# An antibody Fv against a YdhG-like domain

The starting design was an antibody Fv modelled against a YdhG-like domain-containing protein from Bacteroidota, where it lay across a surface made mostly of strands and loops.

Target sequence: MQKTKPKDIDEYISGFPKNIQDHLQEIRNTVKNAAPDATEAIKYDMPTFMLSGNLVHFAAFKNHIGFYPVPRNSDEFKEELSDFKGEKSTVQFSFDKPLPLDLIDRIVRYQVKKNLGK

Starting design: VH: EVQLVESGGGLVQPGGSLRLSCAASGFTFDESYMNWVRQAPGKGLEWVGQIRNTAYGYTTHYAESVKGRFTISRDDSKNSLYLQMNSLKTEDTAVYYCARYFGFFDPFVAYWGQGTTVTVSS VL: DIVMTQTPLSLSVTPGQPASISCKSSQSLQDKYGENELNWVLQKPGQSPQRLIYEASKRDSGVPDRFSGSGSGTDFTLKISRVEAEDVGVYYCMQIYDPITFGQGTKLEIK

Co-folded model of the target and the binder:
Amino acid sequence: MQKTKPKDIDEYISGFPKNIQDHLQEIRNTVKNAAPDATEAIKYDMPTFMLSGNLVHFAAFKNHIGFYPVPRNSDEFKEELSDFKGEKSTVQFSFDKPLPLDLIDRIVRYQVKKNLGK
Amino acid sequence: EVQLVESGGGLVQPGGSLRLSCAASGFTFDESYMNWVRQAPGKGLEWVGQIRNTAYGYTTHYAESVKGRFTISRDDSKNSLYLQMNSLKTEDTAVYYCARYFGFFDPFVAYWGQGTTVTVSS
Amino acid sequence: DIVMTQTPLSLSVTPGQPASISCKSSQSLQDKYGENELNWVLQKPGQSPQRLIYEASKRDSGVPDRFSGSGSGTDFTLKISRVEAEDVGVYYCMQIYDPITFGQGTKLEIK
Repeated sequence: MQKTKPKDIDEYISGFPKNIQDHLQEIRNTVKNAAPDATEAIKYDMPTFMLSGNLVHFAAFKNHIGFYPVPRNSDEFKEELSDFKGEKSTVQFSFDKPLPLDLIDRIVRYQVKKNLGK
Repeated sequence: EVQLVESGGGLVQPGGSLRLSCAASGFTFDESYMNWVRQAPGKGLEWVGQIRNTAYGYTTHYAESVKGRFTISRDDSKNSLYLQMNSLKTEDTAVYYCARYFGFFDPFVAYWGQGTTVTVSS
Repeated sequence: DIVMTQTPLSLSVTPGQPASISCKSSQSLQDKYGENELNWVLQKPGQSPQRLIYEASKRDSGVPDRFSGSGSGTDFTLKISRVEAEDVGVYYCMQIYDPITFGQGTKLEIK
């Protein structure tokens, strides 16, 4: 449970139990691999990757990881994302299931194109 | 469909107490920072306070004008936000809005309720 | 507290003409990553507030592209390229650092 605003993603992750830290590191590494030119940040109190502005955000909650944004309206992703709770452009990854790292990688690569291909 | 519905407003005497509720639906309430914002008659918007999510231990922050008198709480299992108002003053008279208002998510829409009216008068 | 100052406080515009609203903050709103944490909010008559612009220049989903935000640091501007009747209301700038503060509001009317 975070009590103060962390100054970087390392500090953010260190504030959680070990199993949650492992999940957060997996997501962080997946984002780094999919977006090697992105830089790390803490924005609005959560881990953020930046590439020509905000790229993706993620955070740990009581029973899930929240990941933002996701392209629920894209034909490529809409059926796959329909299996996950969330709002129109958000998704929750329950701790009860393995993290879908391949899906996360594909979502990040989609967001990279969106940020750069404008 | 997103809804934020405030309730519990009414007429109360100075020095009295009142508890406001906000029922949320249609969005991920447990991930959201939630705010109370008020608007006195004929005046502009004034932020009252914020409660953070479980990732930040539900920490609260308040405007100086209400600190020590107002307490924000939430119940994520009920998708509900609360404002306990104690030691009320006439200057607390306002329409009170609950809001999910974070300016950093492109895909996230900031949501505001329709408000509930609190009148503090003798 | 960061003081937010809007000018003008009232604006009367002929339909189809542009409008411009200024917002100045008592401290820089630029974060350490270069983004300006300034929002524009509209409250239409009889309605709850709604956000139009976040991070100084980014439009919320569903906001018409005739609305644009600009500026950095302490000086910000909201522009409406062609005012329509539905744009009537009070416009607030607000900043999201703790404690959150609003400008005084700018009432936009059609003449």

Every structure and binding outcome described here came from computation, not experiment. Residues are numbered sequentially along each chain, without an antibody numbering scheme.

Heavy-chain CDR-H1 met target Glu87 through Thr28, and target His64, Tyr68 and Gln92 through Glu31. CDR-H2 lay against target Gln2, Asp45 and Phe61, while CDR-H3 phenylalanines covered target Tyr44, Met46, His57 and Tyr68. The light chain gathered around target Lys43 and Tyr44.

## Aromatic contacts and CDR-H1

The first design combined heavy-chain F108E with light-chain Y33F. The phenylalanine had rested on target Tyr68 and Thr90; the tyrosine had touched target Ala41, Ile42, Lys43 and Met50, hydrogen-bonding to the Ile42 backbone. Computed binding went down sharply. The glutamate only grazed the target, and the Ile42 bond disappeared, as did the salt bridge from light-chain Glu55 to target Lys43. Trading aromatic packing for a charge was plausibly costly, although neither mutation was tested alone.

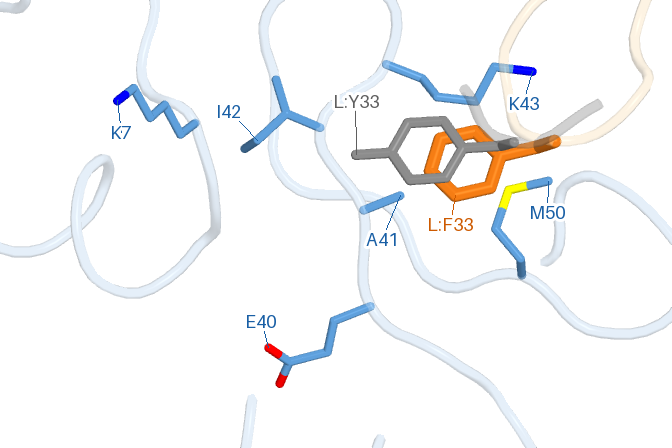
Light-chain Y33F near target Ile42, Lys43 and Met50, with the old side chain gray, the new one orange and target residues blue. Each close-up shows one of several predicted models, with close polar atoms joined by dashes; only those that persist from model to model count as bonds in the text.

Heavy-chain D30L replaced an aspartate that only brushed target Phe61, His64 and Gln92. Predicted binding was essentially unchanged, and the starting design remained the parent sequence. Leucine was similarly peripheral, apparently finding little surface to bury.

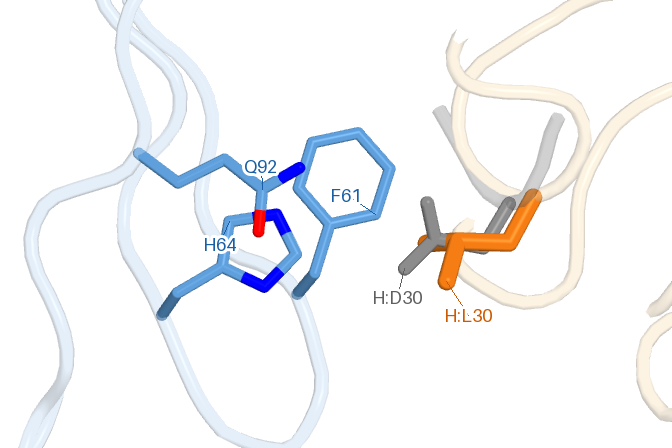
Heavy-chain D30L beside target Phe61, His64 and Gln92.

Heavy-chain T28R changed a threonine that lay against target Gly86 and Glu87, hydrogen-bonding to the latter through both backbone and side chain. The mutation was predicted to weaken binding. Arginine kept only the backbone bond and formed no salt bridge, suggesting that a short hydroxyl-bearing side chain fitted this loop better.

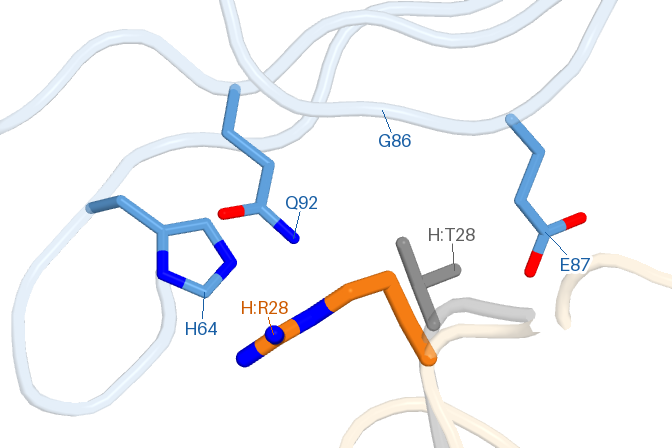
Heavy-chain T28R beside target Gly86 and Glu87.

## CDR-H2 and the target's N-terminus

Heavy-chain A55G removed a methyl group from a residue that touched target Phe61 and shared a backbone hydrogen bond with target Gln2. Computed binding went up, and this design became the parent sequence. Glycine kept the bond while giving up the ring contact, and heavy-chain Thr54 now reached target Lys62. A smaller, more flexible residue may have let the loop settle better.

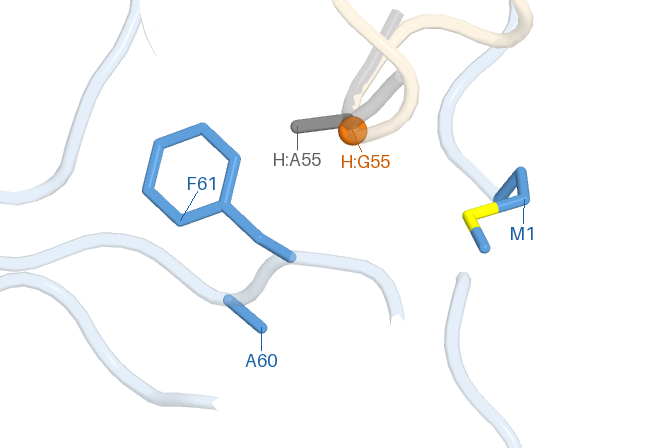
Heavy-chain A55G near target Met1, Ala60 and Phe61.

The next design paired heavy-chain G55A, at that Gln2 contact, with light-chain E37D, where the glutamate now only skimmed target Tyr44. It was expected to be a weaker binder. Alanine retained the backbone bond, and aspartate made no lasting contact. This agreed with a preference for glycine, though the light-chain mutation could have contributed.

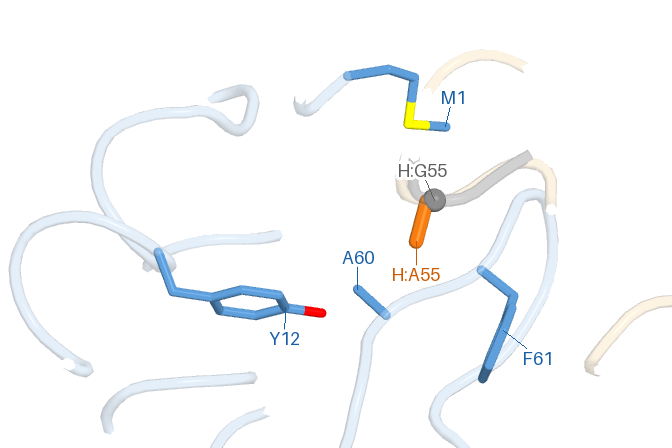
Heavy-chain G55A near target Tyr12, Ala60 and Phe61.

## The target's strands and the Asp45 loop

Heavy-chain E31I came with light-chain K32S. The glutamate had hydrogen-bonded to target His64, Tyr68 and Gln92, and the lysine to the backbone of target Lys7. The pair was predicted to impair binding severely. The complex could not be modelled reliably, leaving the new contacts unknown. Isoleucine's side chain cannot hydrogen-bond, so loss of the glutamate's network was one plausible cause.

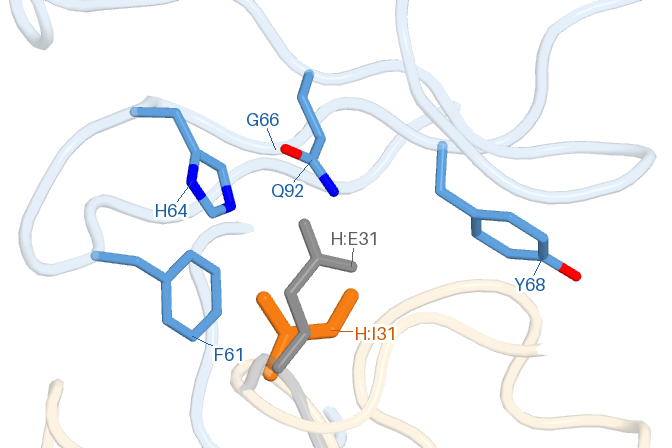
Heavy-chain E31I with target His64, Tyr68 and Gln92.

Heavy-chain Y33R and light-chain E37M replaced, respectively, a tyrosine that leaned on and hydrogen-bonded to target Asp45 and the glutamate near target Tyr44. Computed binding went down. Arginine formed a salt bridge with target Asp45 and methionine covered target Tyr44, but heavy-chain packing on target Phe61, Gly86 and Gln92 diminished. The local gains may have come at the expense of the wider fit.

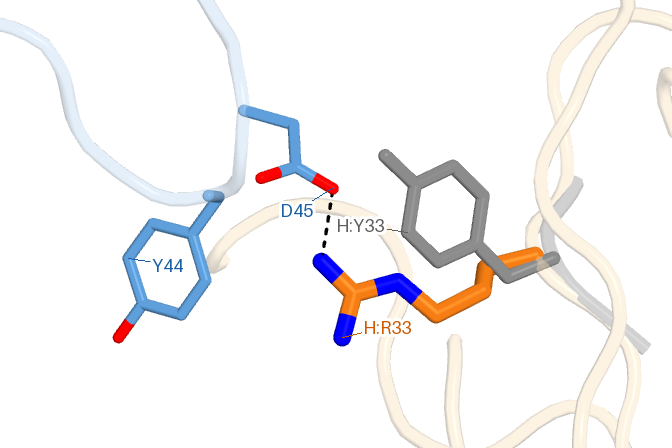
Heavy-chain Y33R beside target Tyr44 and Asp45.

Heavy-chain F105Y added a hydroxyl to a ring nestled among target Tyr44, Met46, His57 and Tyr68. Computed binding stayed about level, and the mutation was not retained. Tyrosine made only glancing contact with target Tyr44; the contacts did not explain why this cost so little.

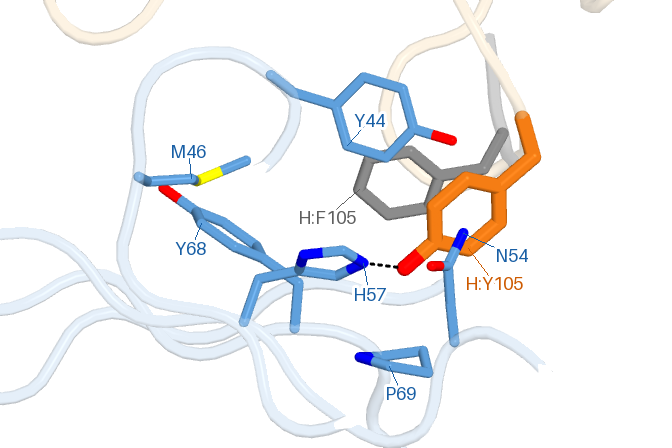
Heavy-chain F105Y with target Tyr44, Met46, His57 and Tyr68.

## Around target Lys43 and Lys62

Heavy-chain T54S was combined with light-chain Y33D. The threonine had touched target Phe61 and Lys62, while the tyrosine covered target Ala41 through Lys43 and Met50. Together they were predicted to strengthen binding, and both entered the parent sequence. Serine hydrogen-bonded to the target Lys62 backbone, aspartate formed a salt bridge with target Lys43, and heavy-chain Asp30 gained a hydrogen bond to target Gln92. These polar contacts apparently outweighed the lost packing, but each mutation's share was unresolved.

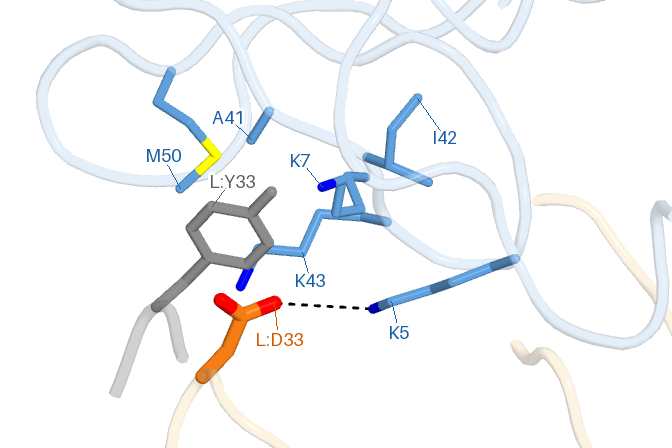
Light-chain Y33D near target Ala41, Ile42, Lys43 and Met50.

Heavy-chain Y56K accompanied light-chain E55I. The tyrosine had lain against target Gln2, Pro6, Tyr12 and Asp45, hydrogen-bonding to the Asp45 backbone; the glutamate scarcely reached target Tyr44. This design was expected to bind more weakly. Lysine made a salt bridge with target Asp45, heavy-chain Tyr33 lost its bond to that residue, and isoleucine found no stable partner. A charge pair probably could not replace the ring's broad contact.

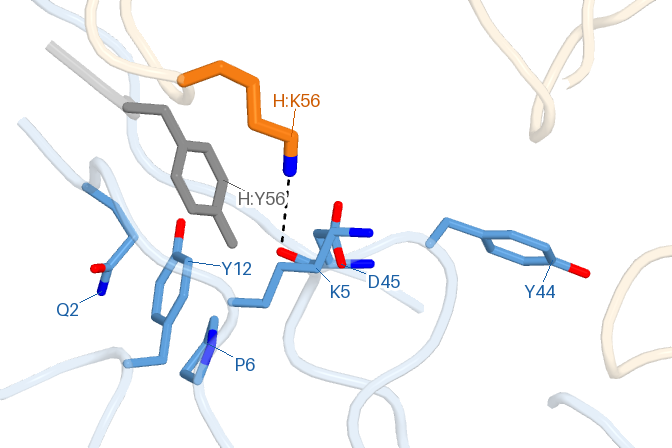
Heavy-chain Y56K with target Gln2, Pro6, Tyr12 and Asp45.

Heavy-chain S54T and F104Y altered the serine bonded to target Lys62 and a phenylalanine then resting on target Tyr68. The combination was predicted to impair binding. Threonine touched target Phe61 and Lys62 without the backbone bond, and tyrosine lay on target Tyr44. Heavy-chain Asp30 also lost its bond to target Gln92, and light-chain Asp33 its salt bridge. Undoing the recently gained polar contacts may have accounted for the decline.

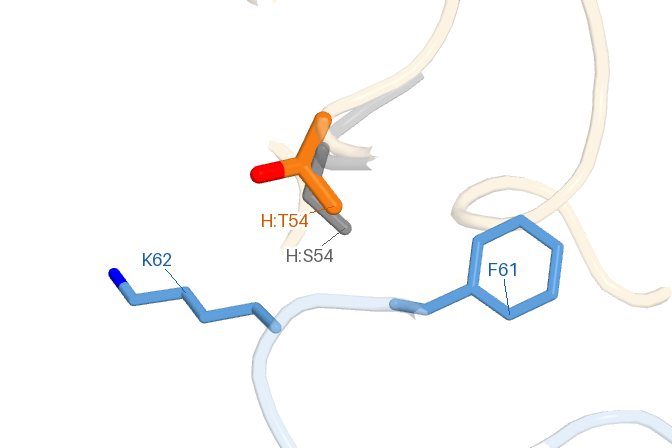
Heavy-chain S54T beside target Phe61 and Lys62.

## Across the heavy-chain loops

Heavy-chain T28S and E31G shortened the threonine at target Gly86 and Glu87 and removed the carboxylate bonded to target His64, Tyr68 and Gln92. Computed binding fell steeply. Serine kept the backbone bond to target Glu87 and added a hydrogen bond to target Gln92, but glycine merely brushed target Phe61. The missing glutamate network again seemed a likely cause.

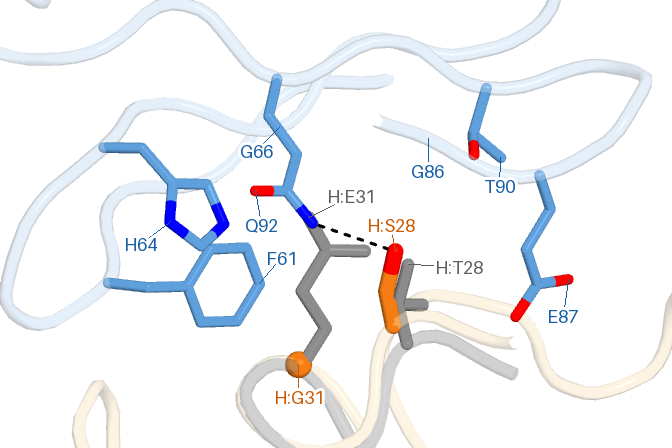
Heavy-chain T28S and E31G with target Phe61, His64, Glu87 and Gln92.

Heavy-chain N53H and F104P changed residues that touched target Phe61 and Tyr68, respectively. The design was expected to be a stronger binder and became the parent sequence. Histidine stayed on target Phe61 and proline met target Tyr44. Light-chain Asp33 lost its salt bridge, and heavy-chain Arg52 approached the like-charged target Lys5, so contacts alone did not explain the gain. Histidine may have offered better ring packing, or proline may have stiffened CDR-H3 favorably.

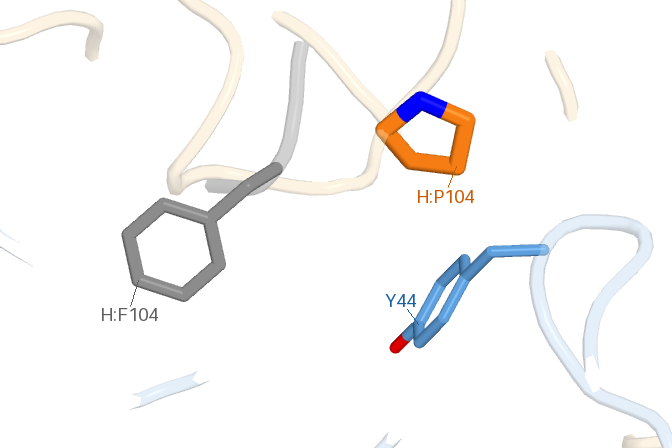
Heavy-chain F104P beside target Tyr44, with the old binder superimposed on the new pose.

Heavy-chain G55V put a branched side chain on the residue whose backbone bonded to target Gln2. It was predicted to weaken binding greatly. Valine reached target Phe16 and Phe61, but the Gln2 bond vanished, along with that from heavy-chain Ser54 to target Lys62. Together with the alanine results, this suggested that bulk here disturbed the seating of CDR-H2.

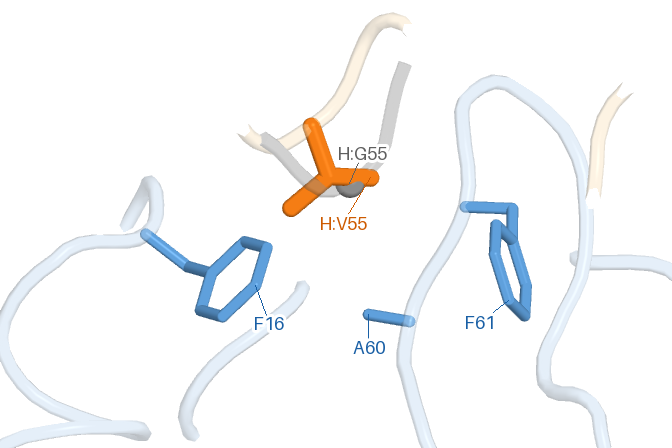
Heavy-chain G55V with target Phe16, Ala60 and Phe61.

Heavy-chain P107H and F108L replaced a proline loosely touching target Glu87, Ser89 and Thr90 and the phenylalanine on target Tyr68. Computed binding went down. Neither new side chain made more than slight contact, and heavy-chain Gly55 and Gly57 lost their backbone bonds to target Gln2. As with F108E, removing the ring may have mattered, although the proline changed too.

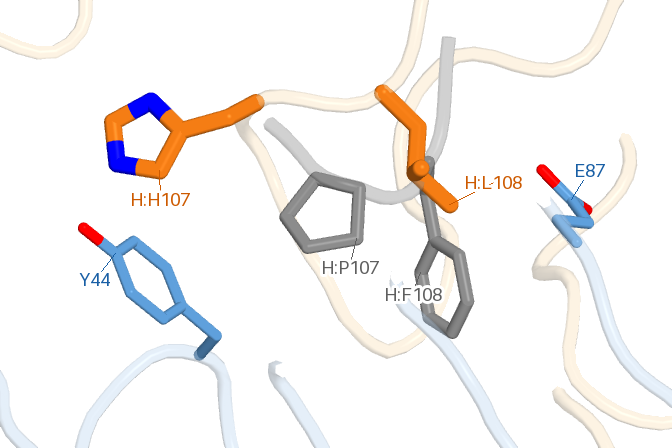
Heavy-chain P107H and F108L near target Tyr44 and Glu87, with the old binder superimposed on the new pose.

Heavy-chain T28Y and E31I changed the threonine bonded to target Glu87 and the glutamate bonded to target His64, Tyr68 and Gln92. The result was expected to be a far weaker binder. No dependable pose emerged, so disruption of these hydrogen bonds remained an inference.

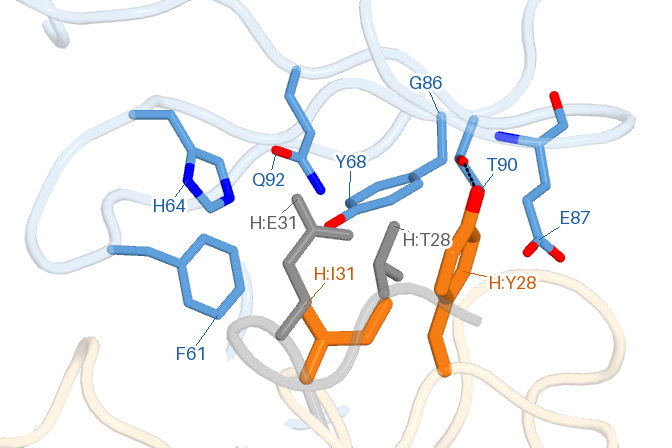
Heavy-chain T28Y and E31I with target His64, Tyr68, Glu87 and Gln92.

## The interface as a whole

The best design carried heavy-chain N53H, T54S, A55G and F104P with light-chain Y33D. Its interface was modelled with confidence, and it was predicted to bind far more strongly than the starting design.

Final design: VH: EVQLVESGGGLVQPGGSLRLSCAASGFTFDESYMNWVRQAPGKGLEWVGQIRHSGYGYTTHYAESVKGRFTISRDDSKNSLYLQMNSLKTEDTAVYYCARYFGPFDPFVAYWGQGTTVTVSS VL: DIVMTQTPLSLSVTPGQPASISCKSSQSLQDKDGENELNWVLQKPGQSPQRLIYEASKRDSGVPDRFSGSGSGTDFTLKISRVEAEDVGVYYCMQIYDPITFGQGTKLEIK

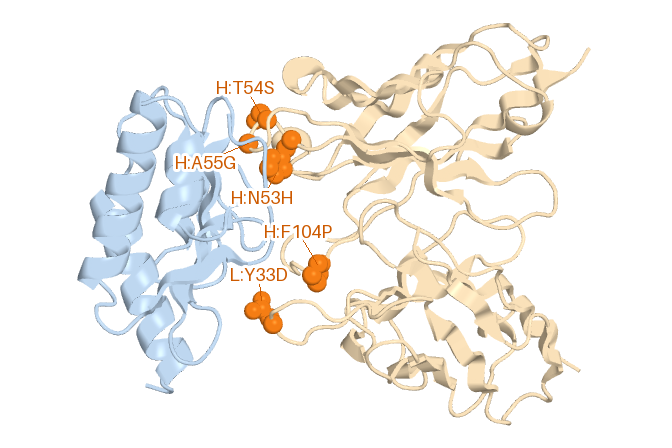
The final complex, with the target pale blue, the binder pale orange and side chains that differ from the start as orange spheres.

The predictions favored a polar CDR-H1, with heavy-chain Thr28 offering a small hydroxyl-bearing side chain to target Glu87 and heavy-chain Glu31 a carboxylate to target His64, Tyr68 and Gln92. In CDR-H2 they favored heavy-chain Gly55 against the target Gln2 backbone. Paired mutations gave less direct support to a small polar heavy-chain Ser54 at target Lys62, and to aromatic heavy-chain Tyr33 and Tyr56 around target Asp45 and heavy-chain Phe108 on target Tyr68. Heavy-chain His53 and Pro104 were favored together, while heavy-chain position 105 accepted phenylalanine or tyrosine.

The predictions argued against bulk at heavy-chain position 55, loss of the carboxylate at heavy-chain position 31, and long cations in place of fitted threonine or tyrosine side chains. Salt bridges to target Lys43 or Asp45 were unreliable guides to computed binding, which appeared to depend more on preserving the heavy chain's hydrogen bonds and close fit.